Interviewer: The site on our target, the flagellar protein FliT from Jeotgalibaca, combines largely hydrophobic helices with a loop that offers an acidic side chain and backbone polar groups. How does a nanobody satisfy both kinds of surface?

The target sequence is: MDERIIRIKEMQKMTANWDGSAAQAQEVISHLKPLVVYLSTMEAVPYSPEEALLLQAIITKQQEMIAVLKVAKAEVATEMRAMNKKEALVKNYLYPRKQPTFVNHHL

The starting nanobody is: EVQLVESGGGLVQAGDSLRLSCTASGRTLGNFIVAWFRQAPGKEREFVSVIIPVVGTTDYADSVRGRFSISADSAKNTVYLQMNSLKPEDTAVYYCAVDPNLLLLGPDKEDRYDHWGQGTQVTVSS

Predicted complex (target, then binder):
Amino acid sequence: MDERIIRIKEMQKMTANWDGSAAQAQEVISHLKPLVVYLSTMEAVPYSPEEALLLQAIITKQQEMIAVLKVAKAEVATEMRAMNKKEALVKNYLYPRKQPTFVNHHL
Amino acid sequence: EVQLVESGGGLVQAGDSLRLSCTASGRTLGNFIVAWFRQAPGKEREFVSVIIPVVGTTDYADSVRGRFSISADSAKNTVYLQMNSLKPEDTAVYYCAVDPNLLLLGPDKEDRYDHWGQGTQVTVSS
């Protein structure tokens, strides 16, 4: 049994089971990533008609998931700007004197 | 290993059409996401269009949508960019690039593409 089509079928199942939510879309895409990377290291031959049909379904669902994520990211960014402003006001009220801060080294 | 050769560039007048080709060797383009980028003098490279040949899915930058059309010919292992209603601001070196990863996250991001052609010059005079 060809391992490539088994992986494509796993990917199709993941996308078909998406509930339409942004939260699950992010989860599905994160679980798809390692499968797509693994798939890209395996194939040296053209996709079969059966594989192409499954990939079409997967790609269509990815488009839908990305569209939902774009809307959700715009909403979260707006909320985070509002929350950052609110947090700054609360922090100044509760802790009026200057406090030391440490900045972590980040790669 | 995949190698890409762009062709079909040249000097044309504003309003003219031109068709670019990106021909691959070593591997089939049907296994990749394939994109066109362009770089005008003194500017950063920008996304133009993308196709997933195995399924025929396409997308375009807003600046070219409705004027440019991307397509694939699997028999020739070639992706085409049909450029209609050309403008002087379309003047650039055009590059094709490929990524075997078929996720659609950020197809417009140049850093996801590991394999690039050498480019073909398009010059549109007014």

Designer: It begins with CDR1 against the loop, and CDR2 and CDR3 mostly against the helices. Nothing here is measured in a lab: structures and outcomes alike are computed predictions. Numbering runs sequentially along each chain, with no antibody scheme, and every swap is in the binder.

Interviewer: Take V to E at position 55 with T to N at position 57, in CDR2. V55 rests on target L55, Q56 and I59, and T57 on that same I59. Would this mutant bind any differently from the start?

Designer: Yes, much more weakly, by prediction, and it has no reliable placement on the target. A charge beside leucine and isoleucine is probably costly, though either swap could be responsible.

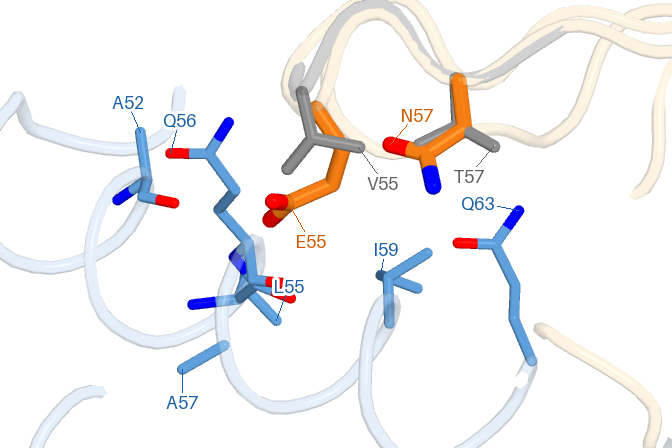
V to E at position 55 and T to N at position 57, overlaid on the earlier pose near target L55, Q56 and I59, with old side chains gray, new ones orange and target residues blue. Dashes in these pictures mark polar contacts in a single prediction; only those that persist from model to model count as bonds in the text.

Interviewer: In CDR1, T28 touches target P46, while N31 lies against target E43 and Y47 and hydrogen bonds to the backbone of V45. Does T to A at position 28 with N to F at position 31 strengthen the hold?

Designer: No, predicted binding gets far weaker, and the pose is uncertain. Alanine offers less surface and phenylalanine cannot make that hydrogen bond, so both may contribute.

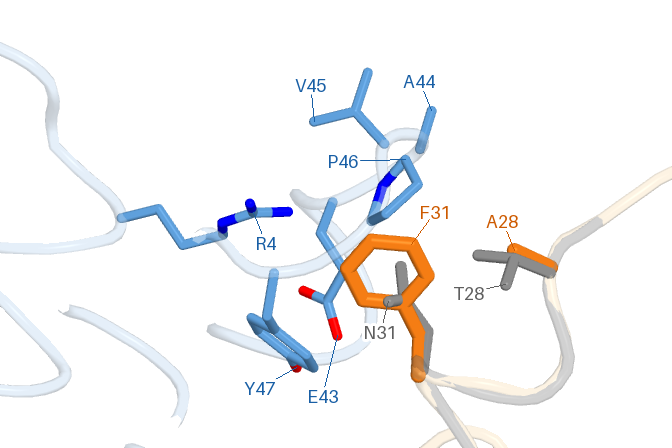
T to A at position 28 and N to F at position 31, overlaid on the earlier pose beside target E43, V45, P46 and Y47.

Interviewer: What is the expected outcome of V to S at position 54? The valine sits against target Y47 and A52.

Designer: Probably greatly diminished binding, with no dependable complex. This swap comes alone, suggesting that the ring and methyl group opposite need a nonpolar partner, which a small, polar serine fails to supply.

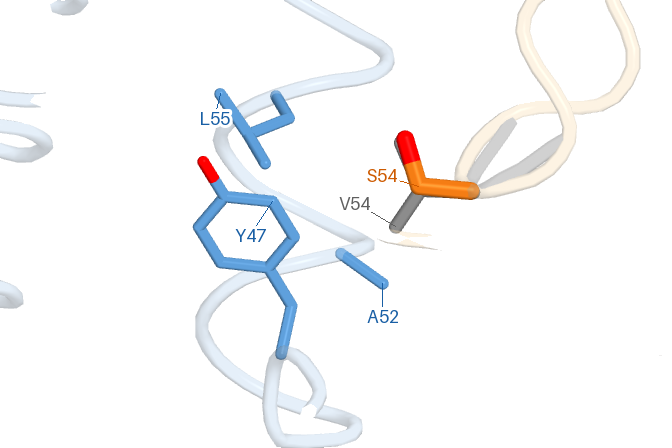
V to S at position 54, overlaid on the earlier pose near target Y47, A52 and L55.

Interviewer: Consider N to K at position 31 with L to M at position 105. N31 bonds to the target loop, and L105, in CDR3, touches target I29 and I66. Is this an improvement?

Designer: No, it's predicted to be a big step backward, without a settled pose. Lysine might seem suited to target E43, but it may be too long to keep the backbone bond. Methionine's share is unknown.

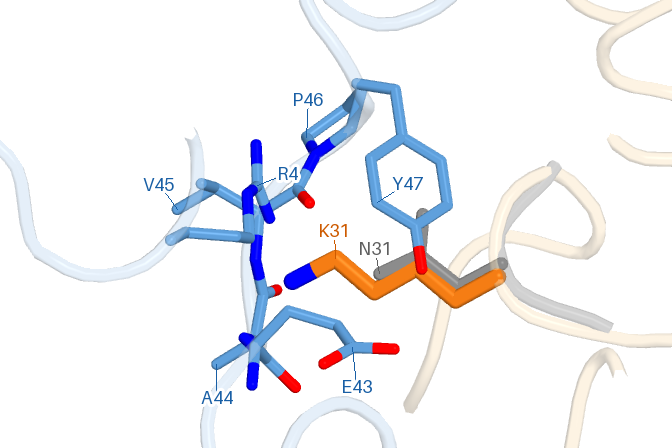
N to K at position 31, overlaid on the earlier pose near target E43, V45 and Y47.

Interviewer: Starting from those same contacts, what happens to affinity with N to I at position 31 and L to G at position 105?

Designer: Predicted affinity falls steeply, and no trustworthy arrangement emerges. Isoleucine has no polar side-chain group for the loop, and glycine has no side chain for the helices. Either loss might suffice.

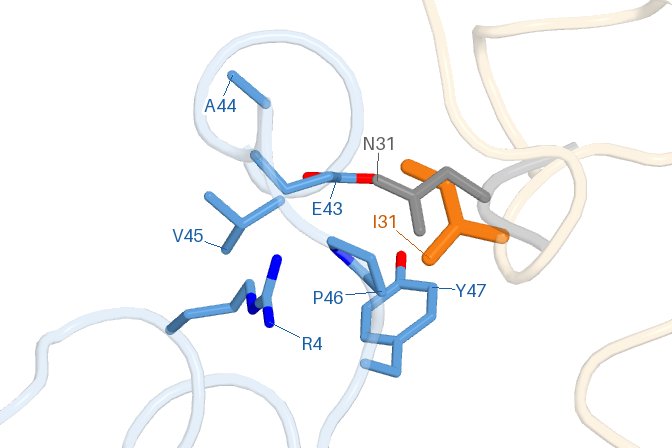
N to I at position 31, overlaid on the earlier pose near target E43, V45 and Y47.

Interviewer: L102 nestles against target Y47 and L55. Say what L to K at position 102 does to the interaction.

Designer: It loosens it greatly in the prediction, leaving the binder's placement unresolved. The likely problem is a positive charge pushed into a hydrophobic spot. The starting sequence remains the best design so far.

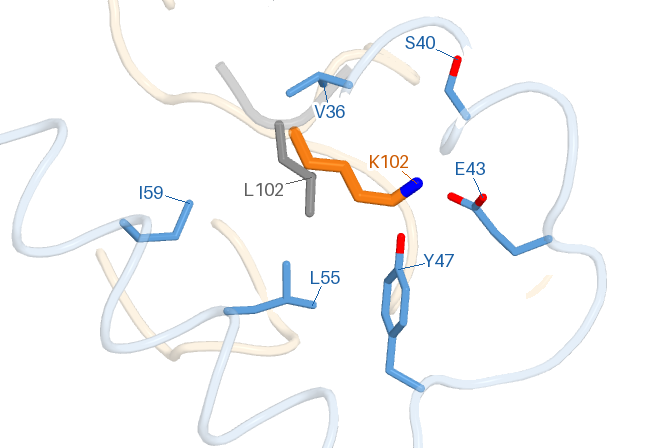
L to K at position 102, overlaid on the earlier pose near target V36, Y47, L55 and I59.

Interviewer: Would L to I at position 105, where leucine meets target I29 and I66, leave the binder binding any differently?

Designer: Yes, it's predicted to bind more strongly, and the swap is carried forward. Isoleucine keeps both partners. Nearby, binder N101 gains contact with target V37 and a hydrogen bond to S40, while the backbone of binder L102 bonds to target Q62. Branching closer to the backbone may settle CDR3 into a better fit.

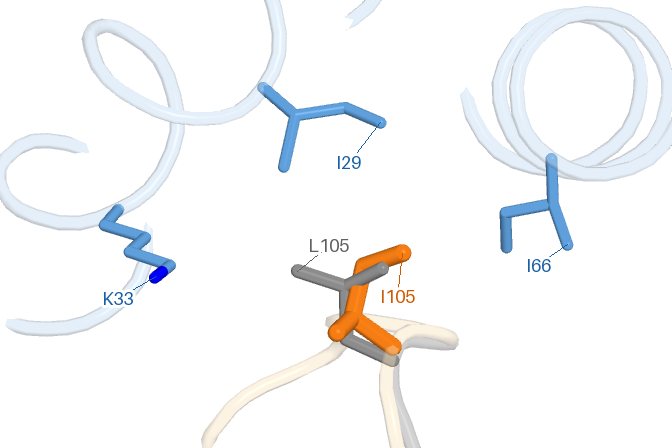
L to I at position 105, with target I29, K33 and I66.

Interviewer: D99 has no steady target contact, and L103 touches target K33 and V36. Does D to T at position 99 with L to F at position 103 strengthen the hold over the best design so far?

Designer: Yes, it strengthens predicted binding, and both swaps stay. F103 reaches target L32, L35, V36, L55, I58 and I59, and its backbone hydrogen bonds to Q62. T99 still has no steady partner. Binder R27 gains target E43, while T57 loses target I59 and N101 gives up its recently gained contacts. A ring filling a hydrophobic pocket between helices is a plausible explanation, but this pair doesn't isolate it.

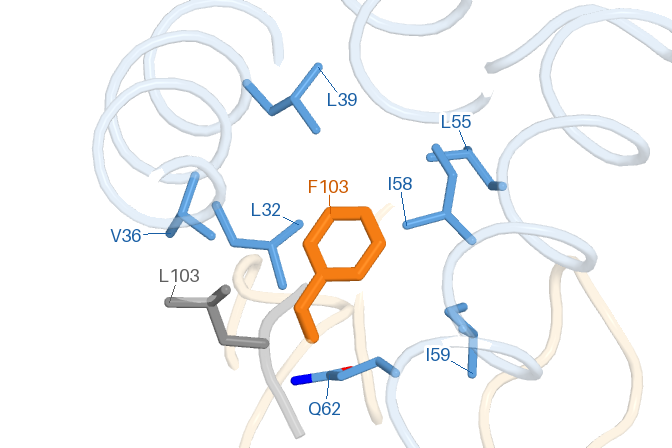
L to F at position 103, with target L32, V36, L55, I58, I59 and Q62.

Interviewer: What is the expected outcome of F to I at position 103, replacing the ring in that pocket?

Designer: Probably much diminished binding. Isoleucine touches only target V36 and Q62, and the backbone bond disappears, although binder L102 picks up target L55. Being hydrophobic is apparently not enough: the pocket seems to need the ring's size and reach.

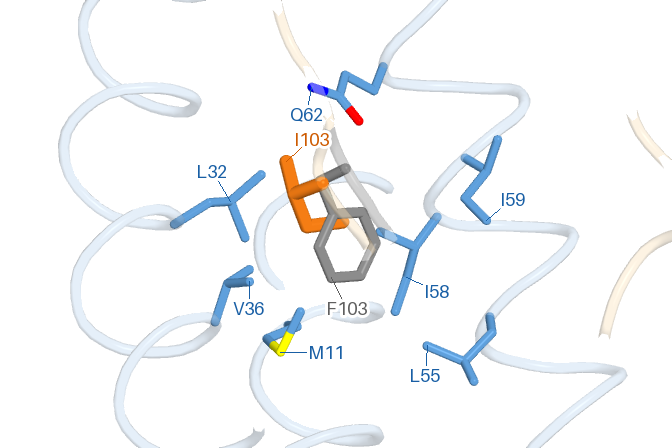
F to I at position 103, with target L32, V36, L55, I58, I59 and Q62.

Interviewer: N31 now bonds to the backbone of target E43 and V45 and touches Y47, while F32 leans on target E43. Does N to F at position 31 with F to Y at position 32 improve on the best design so far?

Designer: No, the prediction is a major step backward, with no convincing pose. Losing asparagine's hydrogen bonds could explain it, but this mutant alone cannot separate the swaps.

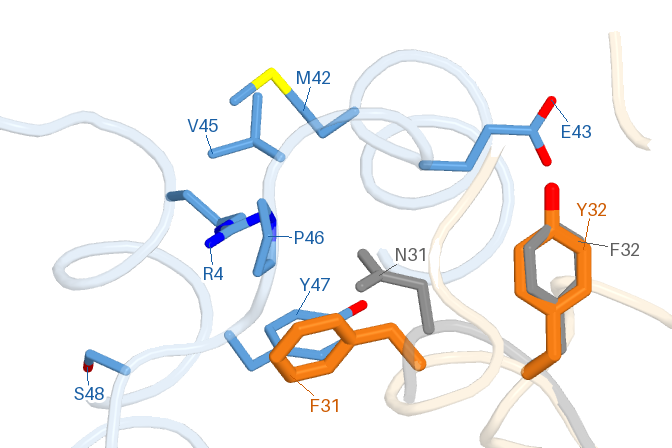
N to F at position 31 and F to Y at position 32, overlaid on the earlier pose near target E43, V45 and Y47.

Interviewer: V55 currently touches target Q56 and I59. What happens to affinity with V to D at position 55?

Designer: Computed affinity drops sharply. Aspartate retains only target Q56. The backbone of binder V54 gains a bond to that glutamine, but V54 loses target Y47, N31 loses its packing against target E43, and F103 loses target L55. The charge seems to disturb the fit well beyond its own position.

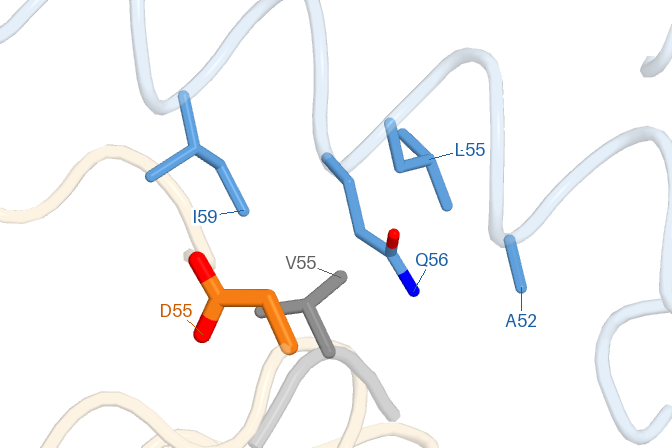
V to D at position 55, with target A52, L55, Q56 and I59.

Interviewer: Say what F to Y at position 32 with D to T at position 114 does. F32 rests on target E43, and D114 has no lasting target contact.

Designer: It tightens the modelled interaction, making this the best design so far. Tyrosine keeps the packing and adds a hydrogen bond to target E43, as suits a hydroxyl facing a carboxylate. T114 has no lasting contact either, though an indirect contribution is possible. The result also points toward position 31 as the trouble in the earlier tyrosine mutant.

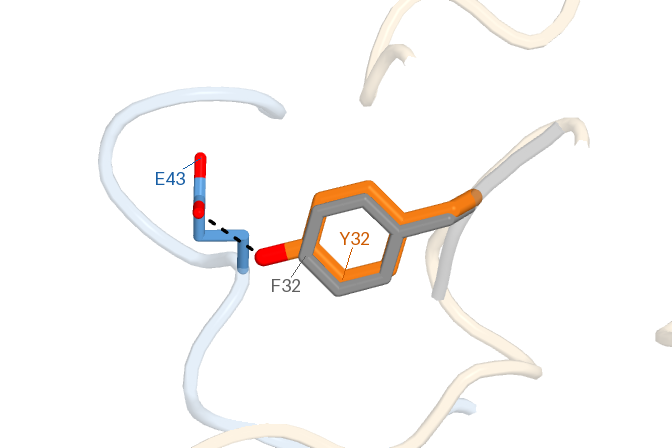
F to Y at position 32, with target E43.

Interviewer: In this design V55 touches only target Q56. Would V to D at position 55 now change binding?

Designer: Yes, predicted binding is far weaker, this time with no reliable pose. Valine's modest contact doesn't explain so large an effect. Perhaps aspartate pays a price for shedding water near the helix.

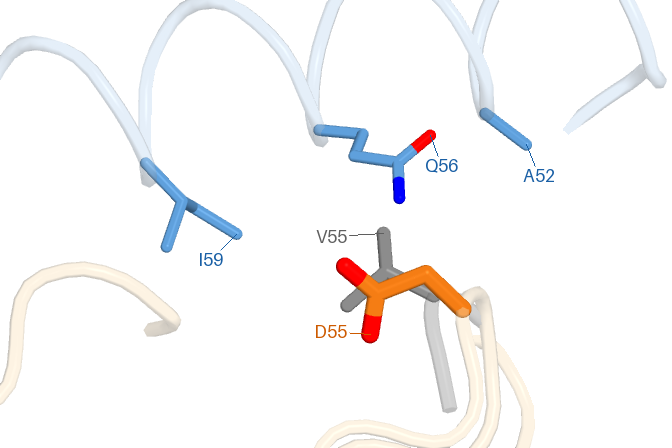
V to D at position 55, overlaid on the earlier pose near target A52, Q56 and I59.

Interviewer: Does V to D at position 55 with I to L at position 105 strengthen the hold? V55 meets target Q56, and I105 meets target I66.

Designer: No, modelled binding gets much weaker, and the placement is again uncertain. Aspartate does that by itself, so we learn little about returning to leucine.

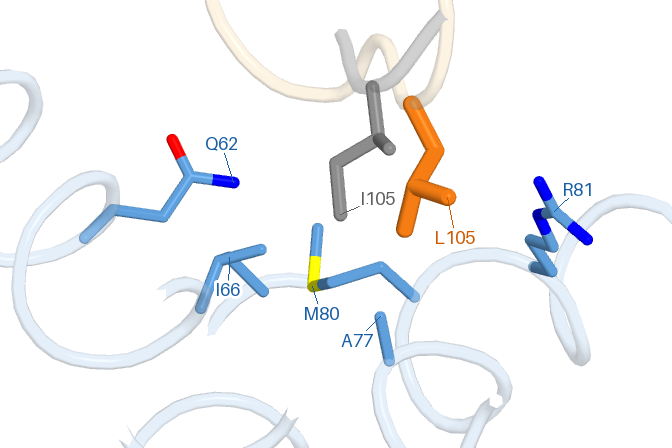
I to L at position 105, overlaid on the earlier pose near target Q62 and I66.

Interviewer: Y32 bonds to target E43, and F103 fills the pocket between the helices. What is the expected outcome of Y to N at position 32 with F to Q at position 103?

Designer: Probably greatly diminished binding. The pose moves, N32 only grazes target E43, and Q103 keeps just target V36, though binder L102 gains target L55. Asparagine looks too short and glutamine too polar, but I can't divide the blame.

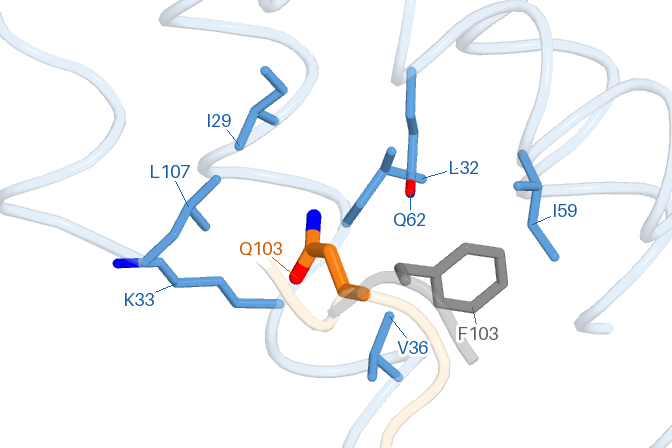
F to Q at position 103, with target L32, V36, I59 and Q62.

Interviewer: G30 only brushes target Y47. Is G to N at position 30 an improvement?

Designer: No, it's predicted to be on par, and glycine stays. Asparagine makes equally slight contact. The pose shifts and binder N31 gains a bond to the backbone of target E43, without evident benefit. Position 30 probably lies too near the edge to matter much.

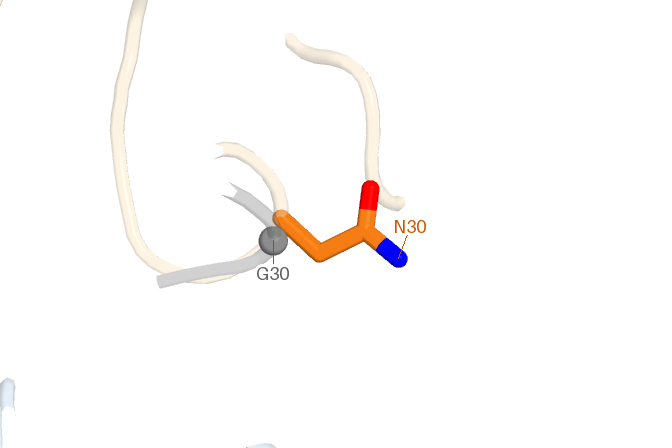
G to N at position 30, with no target residue close enough to be drawn.

Interviewer: N31 bonds to the backbone of target V45, and F103 occupies the helical pocket. What happens to affinity with N to L at position 31 and F to T at position 103?

Designer: Predicted affinity falls heavily, with no credible pose. Leucine resembles asparagine in size but lacks its amide, and threonine is probably too small for the pocket. Either could account for it.

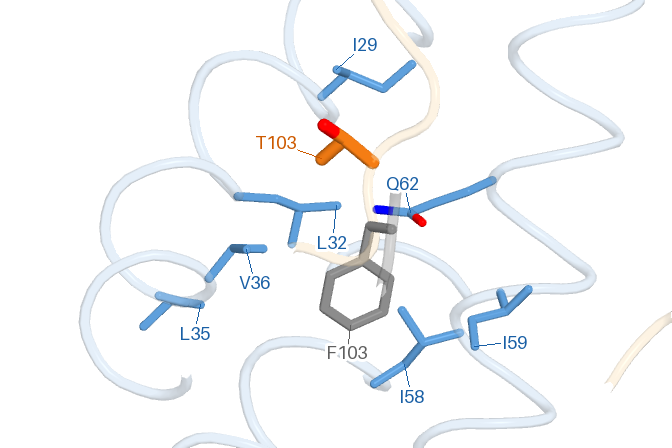
F to T at position 103, with target L32, L35, V36, I58 and I59.

Interviewer: Which design comes out best overall?

Designer: The one combining L to I at position 105, D to T at position 99, L to F at position 103, F to Y at position 32 and D to T at position 114. It is predicted to bind far better than the start, with a confidently modelled interface.

Its sequence is: EVQLVESGGGLVQAGDSLRLSCTASGRTLGNYIVAWFRQAPGKEREFVSVIIPVVGTTDYADSVRGRFSISADSAKNTVYLQMNSLKPEDTAVYYCAVTPNLFLIGPDKEDRYTHWGQGTQVTVSS

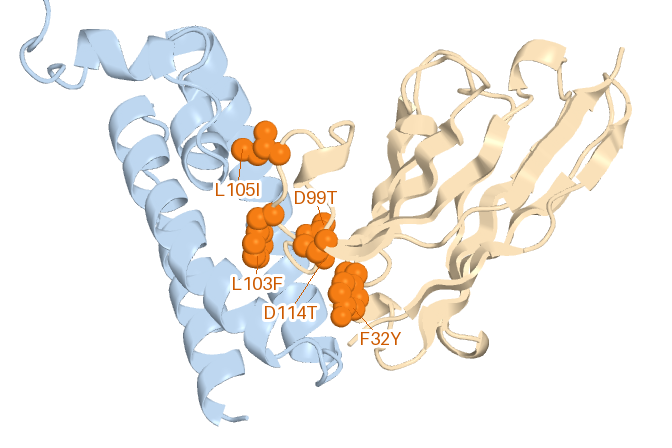
The whole final complex, with the target pale blue, the binder pale orange and side chains that differ from the start as orange spheres.

Interviewer: So what does this target want from a binder?

Designer: Against the helices, the predictions favor well-fitted hydrophobic side chains: phenylalanine at 103 in the pocket, with its backbone bonded to target Q62, and isoleucine at 105 against target I66. They also favor keeping binder V54 and L102 against target Y47, and valine at 55.

At the loop they favor polar partners: tyrosine at 32 bonding to target E43, which also forms a salt bridge with binder R27, and asparagine at 31 bonding to the backbone of target V45. Every mutant replacing that asparagine fares badly, although each carries another swap too. The threonines at 99 and 114 have no demonstrated role of their own.

The predictions argue against an acid at 55, lysine at 102, serine at 54, and trading the ring at 103 for something smaller.